The starting design is a nanobody with no settled place on its target, translation initiation factor IF-3 from Planctomycetota: the prediction cannot position it with confidence. Every structure and binding effect described here is computed, and none has been measured in a laboratory.

The target, possibly a single domain of the protein: MSEQTKYRVIDRPGPGEVRLIDEEGQQVGVLGRSEALDLATDRDLDLVELNPNTDPPLCKLMDYGKFKYDQSKNAKQTQKVRKVKEVKLRPKTEKHDFDVKLKRARKFIEEGHKVLVTMVYRGREQRHPEIGREVLLRFFEEMEDLAKMEREPLQEARNRMAMVLAKKK

The starting nanobody: QVQLVETGGGLVQPGGSLKLSCAASGSTSSIITMGWYRQAPGKQRELVATMTSGGVTYSEDSVKGRFTISRDNAKNTVYLQMNSLKPEDTAVYYCNAGLRGGGGDRYWGQGTQVTVSS

Predicted complex (target, then binder):
Amino acid sequence: MSEQTKYRVIDRPGPGEVRLIDEEGQQVGVLGRSEALDLATDRDLDLVELNPNTDPPLCKLMDYGKFKYDQSKNAKQTQKVRKVKEVKLRPKTEKHDFDVKLKRARKFIEEGHKVLVTMVYRGREQRHPEIGREVLLRFFEEMEDLAKMEREPLQEARNRMAMVLAKKK
Amino acid sequence: QVQLVETGGGLVQPGGSLKLSCAASGSTSSIITMGWYRQAPGKQRELVATMTSGGVTYSEDSVKGRFTISRDNAKNTVYLQMNSLKPEDTAVYYCNAGLRGGGGDRYWGQGTQVTVSS
């Protein structure tokens, strides 16, 4: 994981010029350093130096405290371990049990996990894999509002067919 | 309630093409999937192709590359373009729809006959 980006905040007036970008991302132009600082102060923002190596240096108006907070929050979120959770179904899963399993799978997706949805066949059910495949497809159809099909239903063993669901971007 | 009306079936020679249409009416805003099933004489109904409201499609291996499912959202209509037809494609083709919260339940059209014969 790369380190958090740190920029210099210009908090003192002085000589020289800066190339200024406003808080909306629009180029204001080349201004005196003190003039740019006054503009930042007037808008209750910070004058932040994005690139000191240009001439004049590239600067932006922003709430630097908020920027650092947002950057720190995003870094912690990317460290969260995501797991693959399994939900099991039968070819003849009744509507109530289907809905219970669906609610569980939706919760896992909302929490950022991937969901392995496994159809388990027993006995004579193994002779009719198409029935379980239809149930798996129906399960995905009920989840398409928040999940994508990362892997289509695939027969993994004589008694098992599975698909993988993941959170939509 | 949803009503489904199929059109486009008929008699065609092997290698020919047909395009089936299924128009949905009624409470169509709750539809989350539409698709096609078929049932040949003496056989069980089988899935042919489906399309979700988000545009995700699935087709059975036996028809992949030959049949294409598509939709016209403005007309609440789903289509099945059937190319390179074979005698084993002969069946009654049923349109179906799944509604949000319906579990495994499906609404069905009346069916349209497709016959592939010399």
């Amino acid at each position: 994981m790369s380190e958090q980006t740190k920029y210099r905040v210009i908090d003192r007036p002085g000589p020289g010029e800066v190339r200024l970008i406003d808080e909306e991302g629009q180029q204001v132009g080349v201004l005196g350093r003190s003039e740019a600082l006054d503009l930042a102060t007037d808008r209750d923002l910070d004058l932040v130096e994005l690139n000191p190596n240009t001439d004049p240096p590239l600067c932006k108006l922003m709430d630097y405290g908020k920027f650092k907070y947002d950057q720190s929050k995003n870094a912690k979120q990317t460290q969260k371990v995501r797991k693959v959770k399994e939900v099991k179904l039968r070819p003849k899963t009744e509507k109530h049990d289907f809905d219970v399993k669906l609610k569980r799978a939706r919760k896992f997706i909302e929490e950022g996990h991937k969901v392995l949805v496994t159809m388990v066949y027993r006995g004579r059910e193994q002779r009719h894999p198409e029935i379980g495949r239809e149930v798996l497809l129906r399960f995905f159809e009920e989840m398409e509002d928040l999940a994508k099909m990362e892997r289509e239903p695939l027969q993994e063993a004589r008694n098992r067919m599975a698909m993988v669901l993941a959170k939509k971007k | 309630q949803v009503q489904l009306v199929e059109t486009g079936g008929g008699l065609v020679q092997p290698g020919g093409s047909l395009k089936l249409s299924c128009a949905a009416s009624g409470s169509t805003s709750s539809i989350i999937t539409m698709g096609w099933y078929r049932q040949a004489p003496g056989k069980q109904r089988e899935l042919v192709a489906t399309m979700t409201s988000g545009g995700v499609t699935y087709s059975e291996d036996s028809v992949k590359g030959r049949f294409t499912i598509s939709r016209d959202n403005a007309k609440n209509t789903v289509y099945l373009q059937m190319n390179s037809l074979k005698p084993e494609d002969t069946a009654v083709y049923y349109c179906n729809a799944g509604l949000r919260g319906g579990g495994g339940d499906r609404y069905w059209g009346q069916g349209t006959q497709v016959t592939v014969s010399s």

Residues are numbered sequentially along each chain, not by an antibody scheme.

The first step, G104N in the binder's CDR3, is predicted to be beneficial. The nanobody now has a defined pose, in which N104 brushes the target's helical residues F98, E134, V135 and R138. Such light contact hardly explains the gain, though replacing a glycine may steady a very flexible loop. This design becomes the running best.

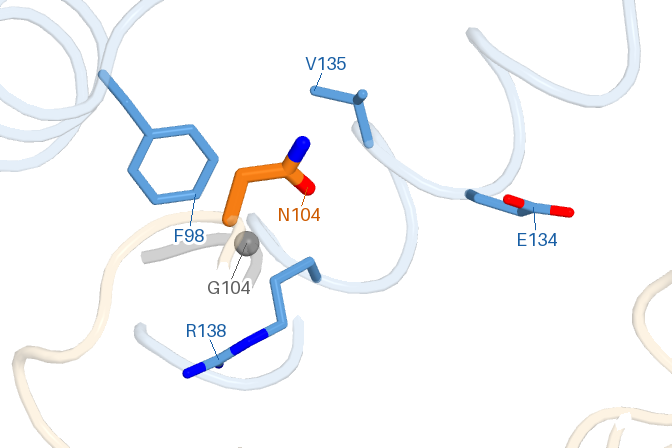
G104N beside target F98, E134, V135 and R138, with the old side chain in gray, the new one in orange and target residues in blue. Each close-up shows one of several predicted models, with close polar atoms joined by dashes; the description keeps to bonds found in a majority of the models.

With G101K/G102K, also in CDR3, predicted affinity falls. In the running best, the backbone of G101 hydrogen-bonds to target K95 and E142, and that of G102 to E142. The lysine version has no reliable pose, perhaps because long side chains disturb a loop that binds through its main chain.

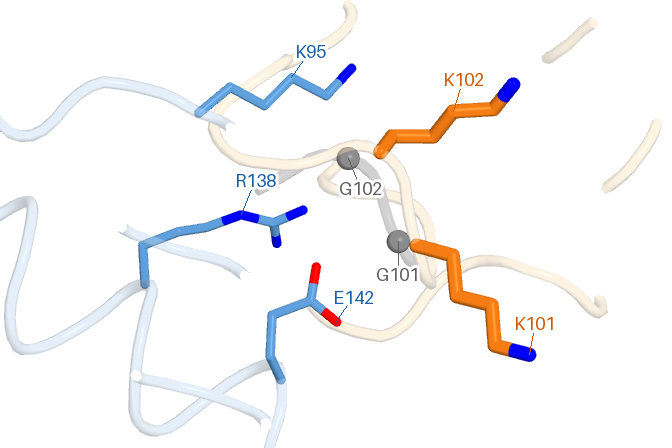
G101K/G102K with target K95, R138 and E142.

G102L/G103D is predicted to be severely damaging. G103 normally lends its backbone to target R138 and E142, alongside the bond from G102, and the variant can no longer be placed. Bulk at 102 or negative charge near E142 could be responsible, but this step cannot separate them.

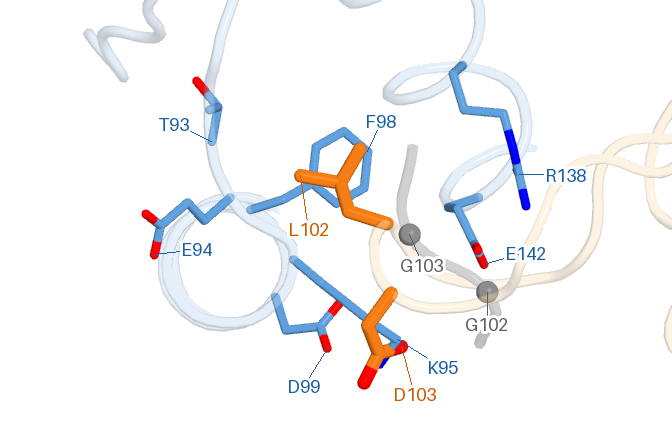
G102L/G103D laid onto the earlier design's pose, near target K95, R138 and E142.

The CDR3 pair G102K/R106Q is predicted to be neutral, so the running best stays. The similar result hides a different pose. Binder R106 had formed a salt bridge with target E141, whereas Q106 rests against target K83, and K102 finds no lasting partner. That says little about whether the original site accepts either edit.

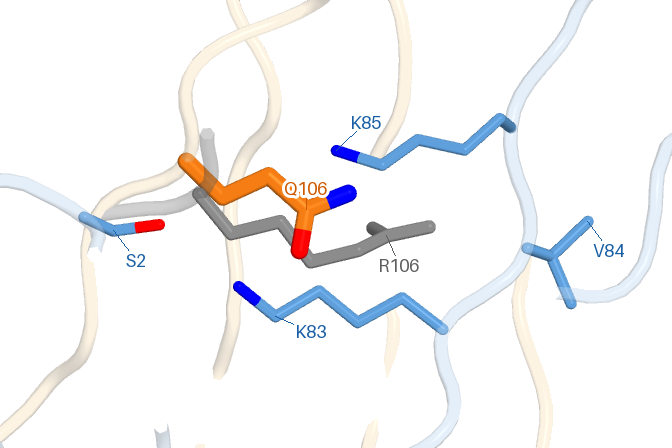
R106Q with the old binder laid onto the new pose, near target K83, V84 and K85.

In CDR2, V56N comes out far behind in the prediction. The valine packs against target F140 and E144, and with asparagine the docking becomes uncertain. A polar amide is probably a poor substitute for a hydrocarbon next to a phenylalanine ring.

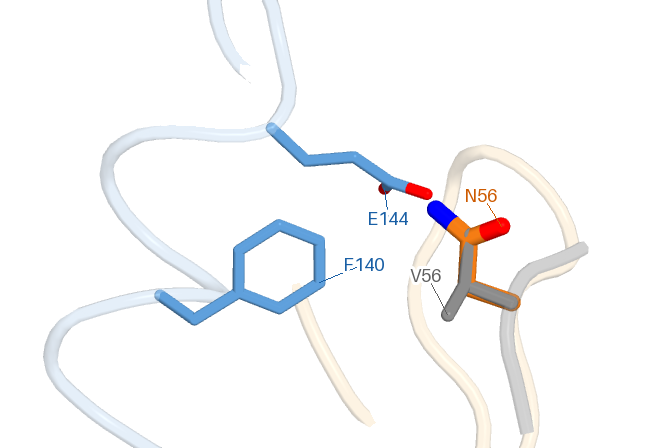
V56N laid onto the earlier design's pose, with target F140 and E144.

V56T/L99I is predicted to bind worse, again without a dependable pose. Threonine keeps valine's shape but brings a hydroxyl to the contact with target F140. In CDR3, isoleucine branches close to the backbone that L99 uses to hydrogen-bond with target R138. Either change could carry the cost.

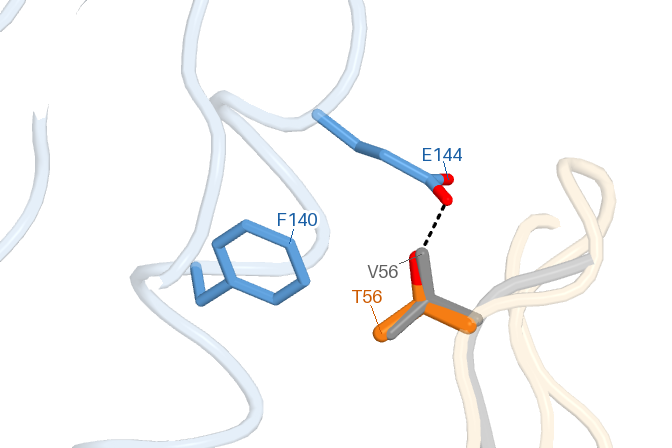
V56T with target F140 and E144.

Predicted affinity drops sharply with I32R/G101R. I32, in CDR1, lies against target E141 and E142, and G101 also reaches E142, so arginines look like natural partners. Yet no convincing complex forms in the model, which suggests that complementary charge is not enough when the side chains are this large.

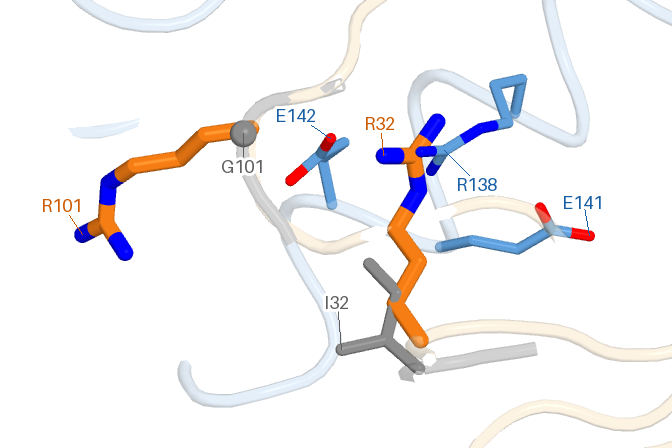
I32R/G101R laid onto the earlier design's pose, with target R138, E141 and E142.

D105N, in CDR3, is predicted to be strongly deleterious. The aspartate only grazes target R138, yet swapping it for its neutral amide leaves the pose unresolved. The contact does not account for so large an effect; the charge may favor the nearby arginine or help organize the loop.

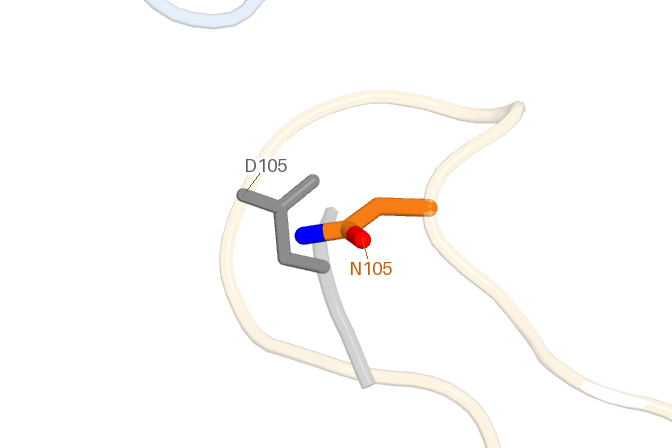
D105N, with no target residue close enough to be drawn.

I32V is predicted to bind much worse. Removing a single carbon from the side chain that leans on target E141 and E142 leaves the nanobody without a clear position. The contacts offer little explanation, and this version of the interface may simply be fragile.

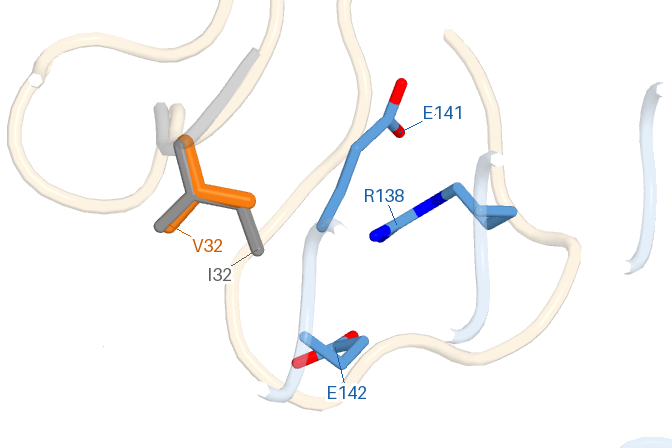
I32V laid onto the earlier design's pose, with target R138, E141 and E142.

On its own, G101R comes out behind in the prediction. The glycine's backbone bonds to target K95 and E142 give way to an uncertain pose. Every variant with a long, positive residue here has lost ground, plausibly through crowding or repulsion from K95.

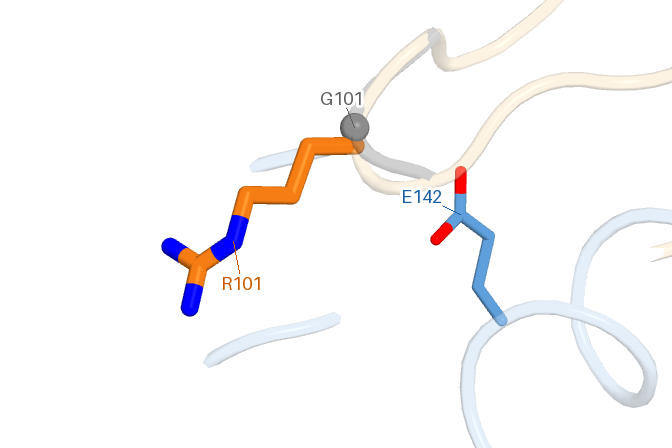
G101R laid onto the earlier design's pose, with target E142.

For L99M/G102D, the prediction is a steep fall in affinity. Both original residues bind through the backbone, L99 to target R138 and G102 to target E142, and the variant has no trustworthy placement. Aspartate beside a glutamate is a reasonable suspect, although the methionine cannot be cleared.

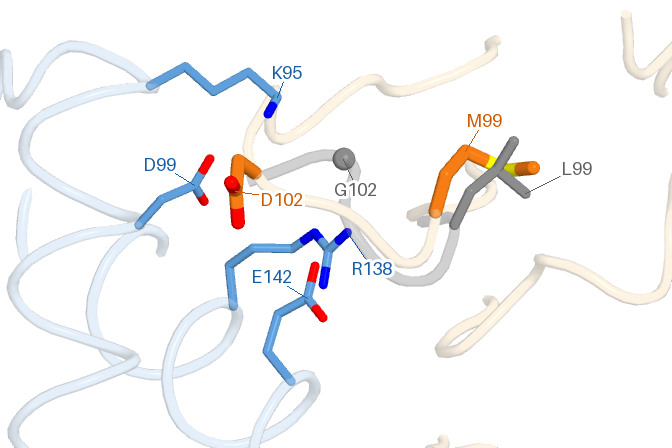
L99M/G102D laid onto the earlier design's pose, with target K95, D99, R138 and E142.

Binder R106Y is predicted to be deleterious. Tyrosine cannot make the arginine's salt bridge with target E141, and the pose becomes doubtful. Since glutamine here accompanied a move to another site, the positive charge may help hold the nanobody at this one.

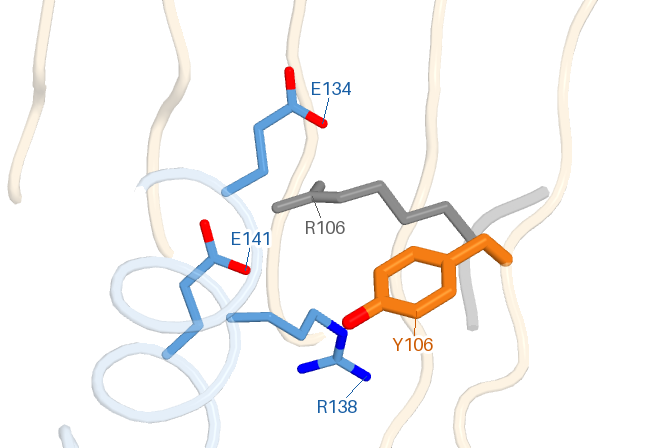
R106Y laid onto the earlier design's pose, with target E134, R138 and E141.

T50Y/Y58V, in CDR2, is predicted to be highly damaging. T50 just reaches target E141, while Y58 packs against target R133 and L137. The variant, which cannot be docked with confidence, adds a ring where there may be no room and removes one that was making contact.

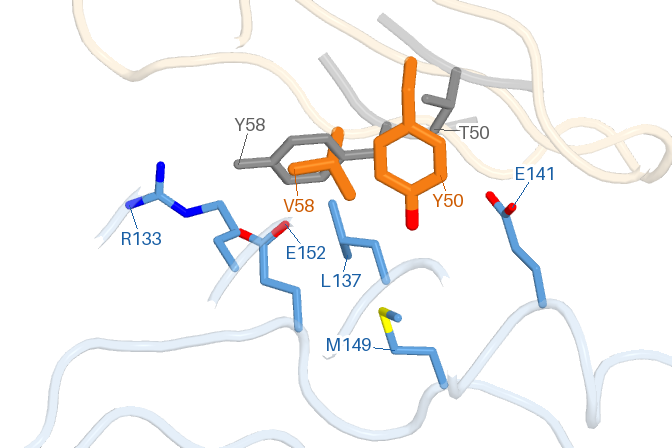
T50Y/Y58V with target R133, L137 and E141 among the surrounding residues.

With T33G in CDR1, predicted affinity rises sharply. The threonine packed on target E141 and hydrogen-bonded to it, while glycine scarcely touches it. The gains appear elsewhere: binder Y58 hydrogen-bonds to target R133, and binder R100 forms a salt bridge with target E142 and a hydrogen bond to its backbone. Removing the side chain may let the surrounding loops settle more favorably, repaying the lost bond. T33G joins G104N in the running best.

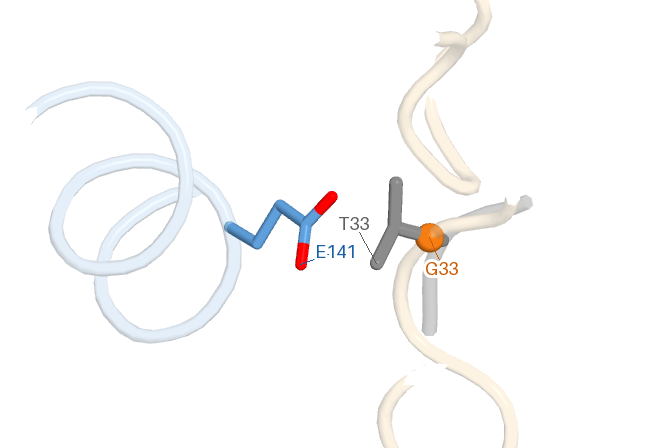
T33G with target E141.

T52I/R100G falls far behind in the prediction. In CDR2, T52 packs against target F140 and E144 and hydrogen-bonds to E144. In CDR3, R100 pairs with target E142 and D145, despite lying near the target's own R106. The edits remove both the hydroxyl and the charge, and the pose is no longer secure, though the share due to each is unknown.

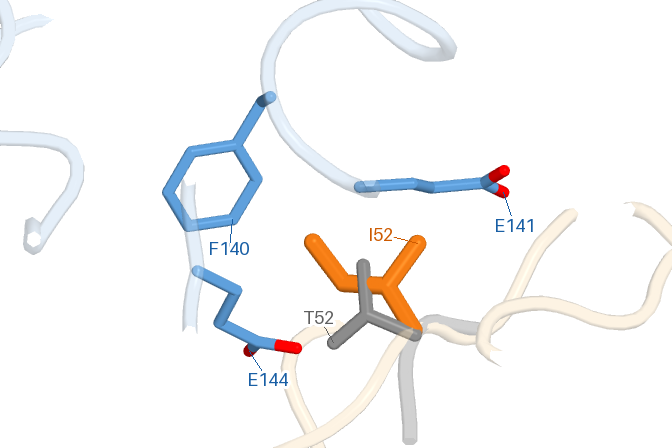
T52I laid onto the earlier design's pose, with target F140, E141 and E144.

I32V/G102S is predicted to be advantageous. V32 keeps the packing on target E141 but leaves E142, and S102 hydrogen-bonds to target R138 in place of the glycine's backbone bond to E142. Binder D105 gains a backbone bond to R138, while R100 loses its bond to the E142 backbone and its salt bridge with D145.

Serine may suit 102 because it is small, neutral and polar. I32V alone was very costly in the prediction before T33G, so its effect may depend on its neighbors, or the serine may outweigh it. Both edits enter the running best.

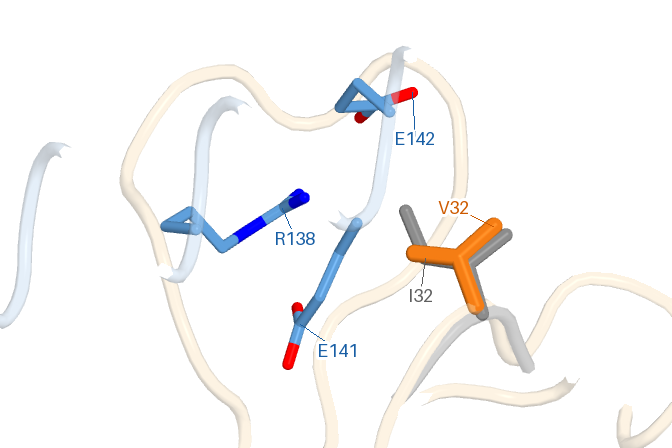
I32V with target R138, E141 and E142.

V32N is predicted to be tolerated, with no real change, and the running best keeps its valine. Asparagine still packs on target E141 and adds hydrogen bonds to the E141 backbone and to R138 and E142. Binder S102 and G103 gain backbone bonds to E142, while D105 loses its bond to R138. The new bonds may only repay that loss and the cost of taking polar groups out of water.

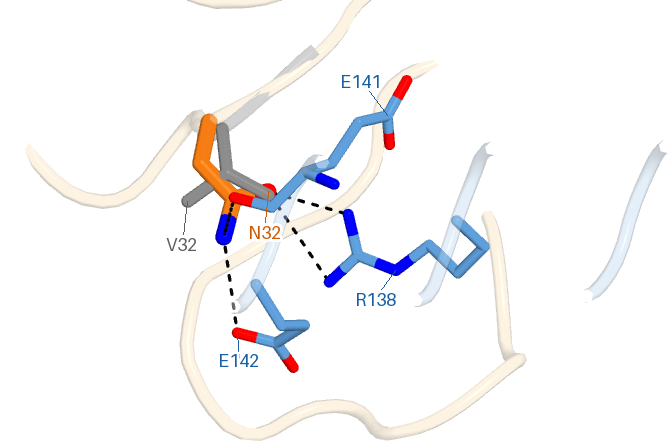
V32N with target R138, E141 and E142.

The best design overall carries I32V/T33G/G102S/G104N. It has a confidently modelled interface and is predicted to bind far better than the start.

Its sequence: QVQLVETGGGLVQPGGSLKLSCAASGSTSSIVGMGWYRQAPGKQRELVATMTSGGVTYSEDSVKGRFTISRDNAKNTVYLQMNSLKPEDTAVYYCNAGLRGSGNDRYWGQGTQVTVSS

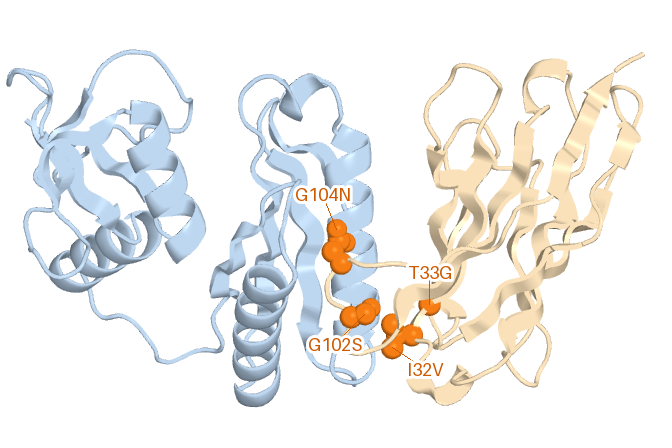
The whole final complex, with the target in pale blue, the binder in pale orange and side chains that differ from the start as orange spheres.

The predictions favor a binder that covers the target's helical surface from R133 to E144 and reaches across to K95 and F98. Target R138 is the hub, bonding to S102 and to the backbones of L99, G103 and D105. The CDR3 tip is best kept compact: glycine at 101 for backbone bonds to target K95 and E142, serine at 102, glycine at 103, and asparagine at 104 against target F98 and V135. Aspartate is preferred at 105, and arginine at 106 to pair with target E141. Over that same glutamate, CDR1 does best with glycine at 33, and then accepts valine or asparagine at 32.

In CDR2, the favored design offers nonpolar V56 to target F140, hydrogen bonds from T52 and the G54 backbone to E144, and aromatic Y58 to R133 and L137. The framework contributes too, though it was never varied: Y37 and L47 meet target E134, and E60 forms a salt bridge with target R133.

The predictions argue against bulky or charged residues at binder positions 101 to 103, polar ones at 56, and removing the charges at 105 and 106, though several of those edits were seen only in pairs. Nor do they reward hydrogen bonds for their own sake: around target E141, making room does more for predicted affinity than adding bonds.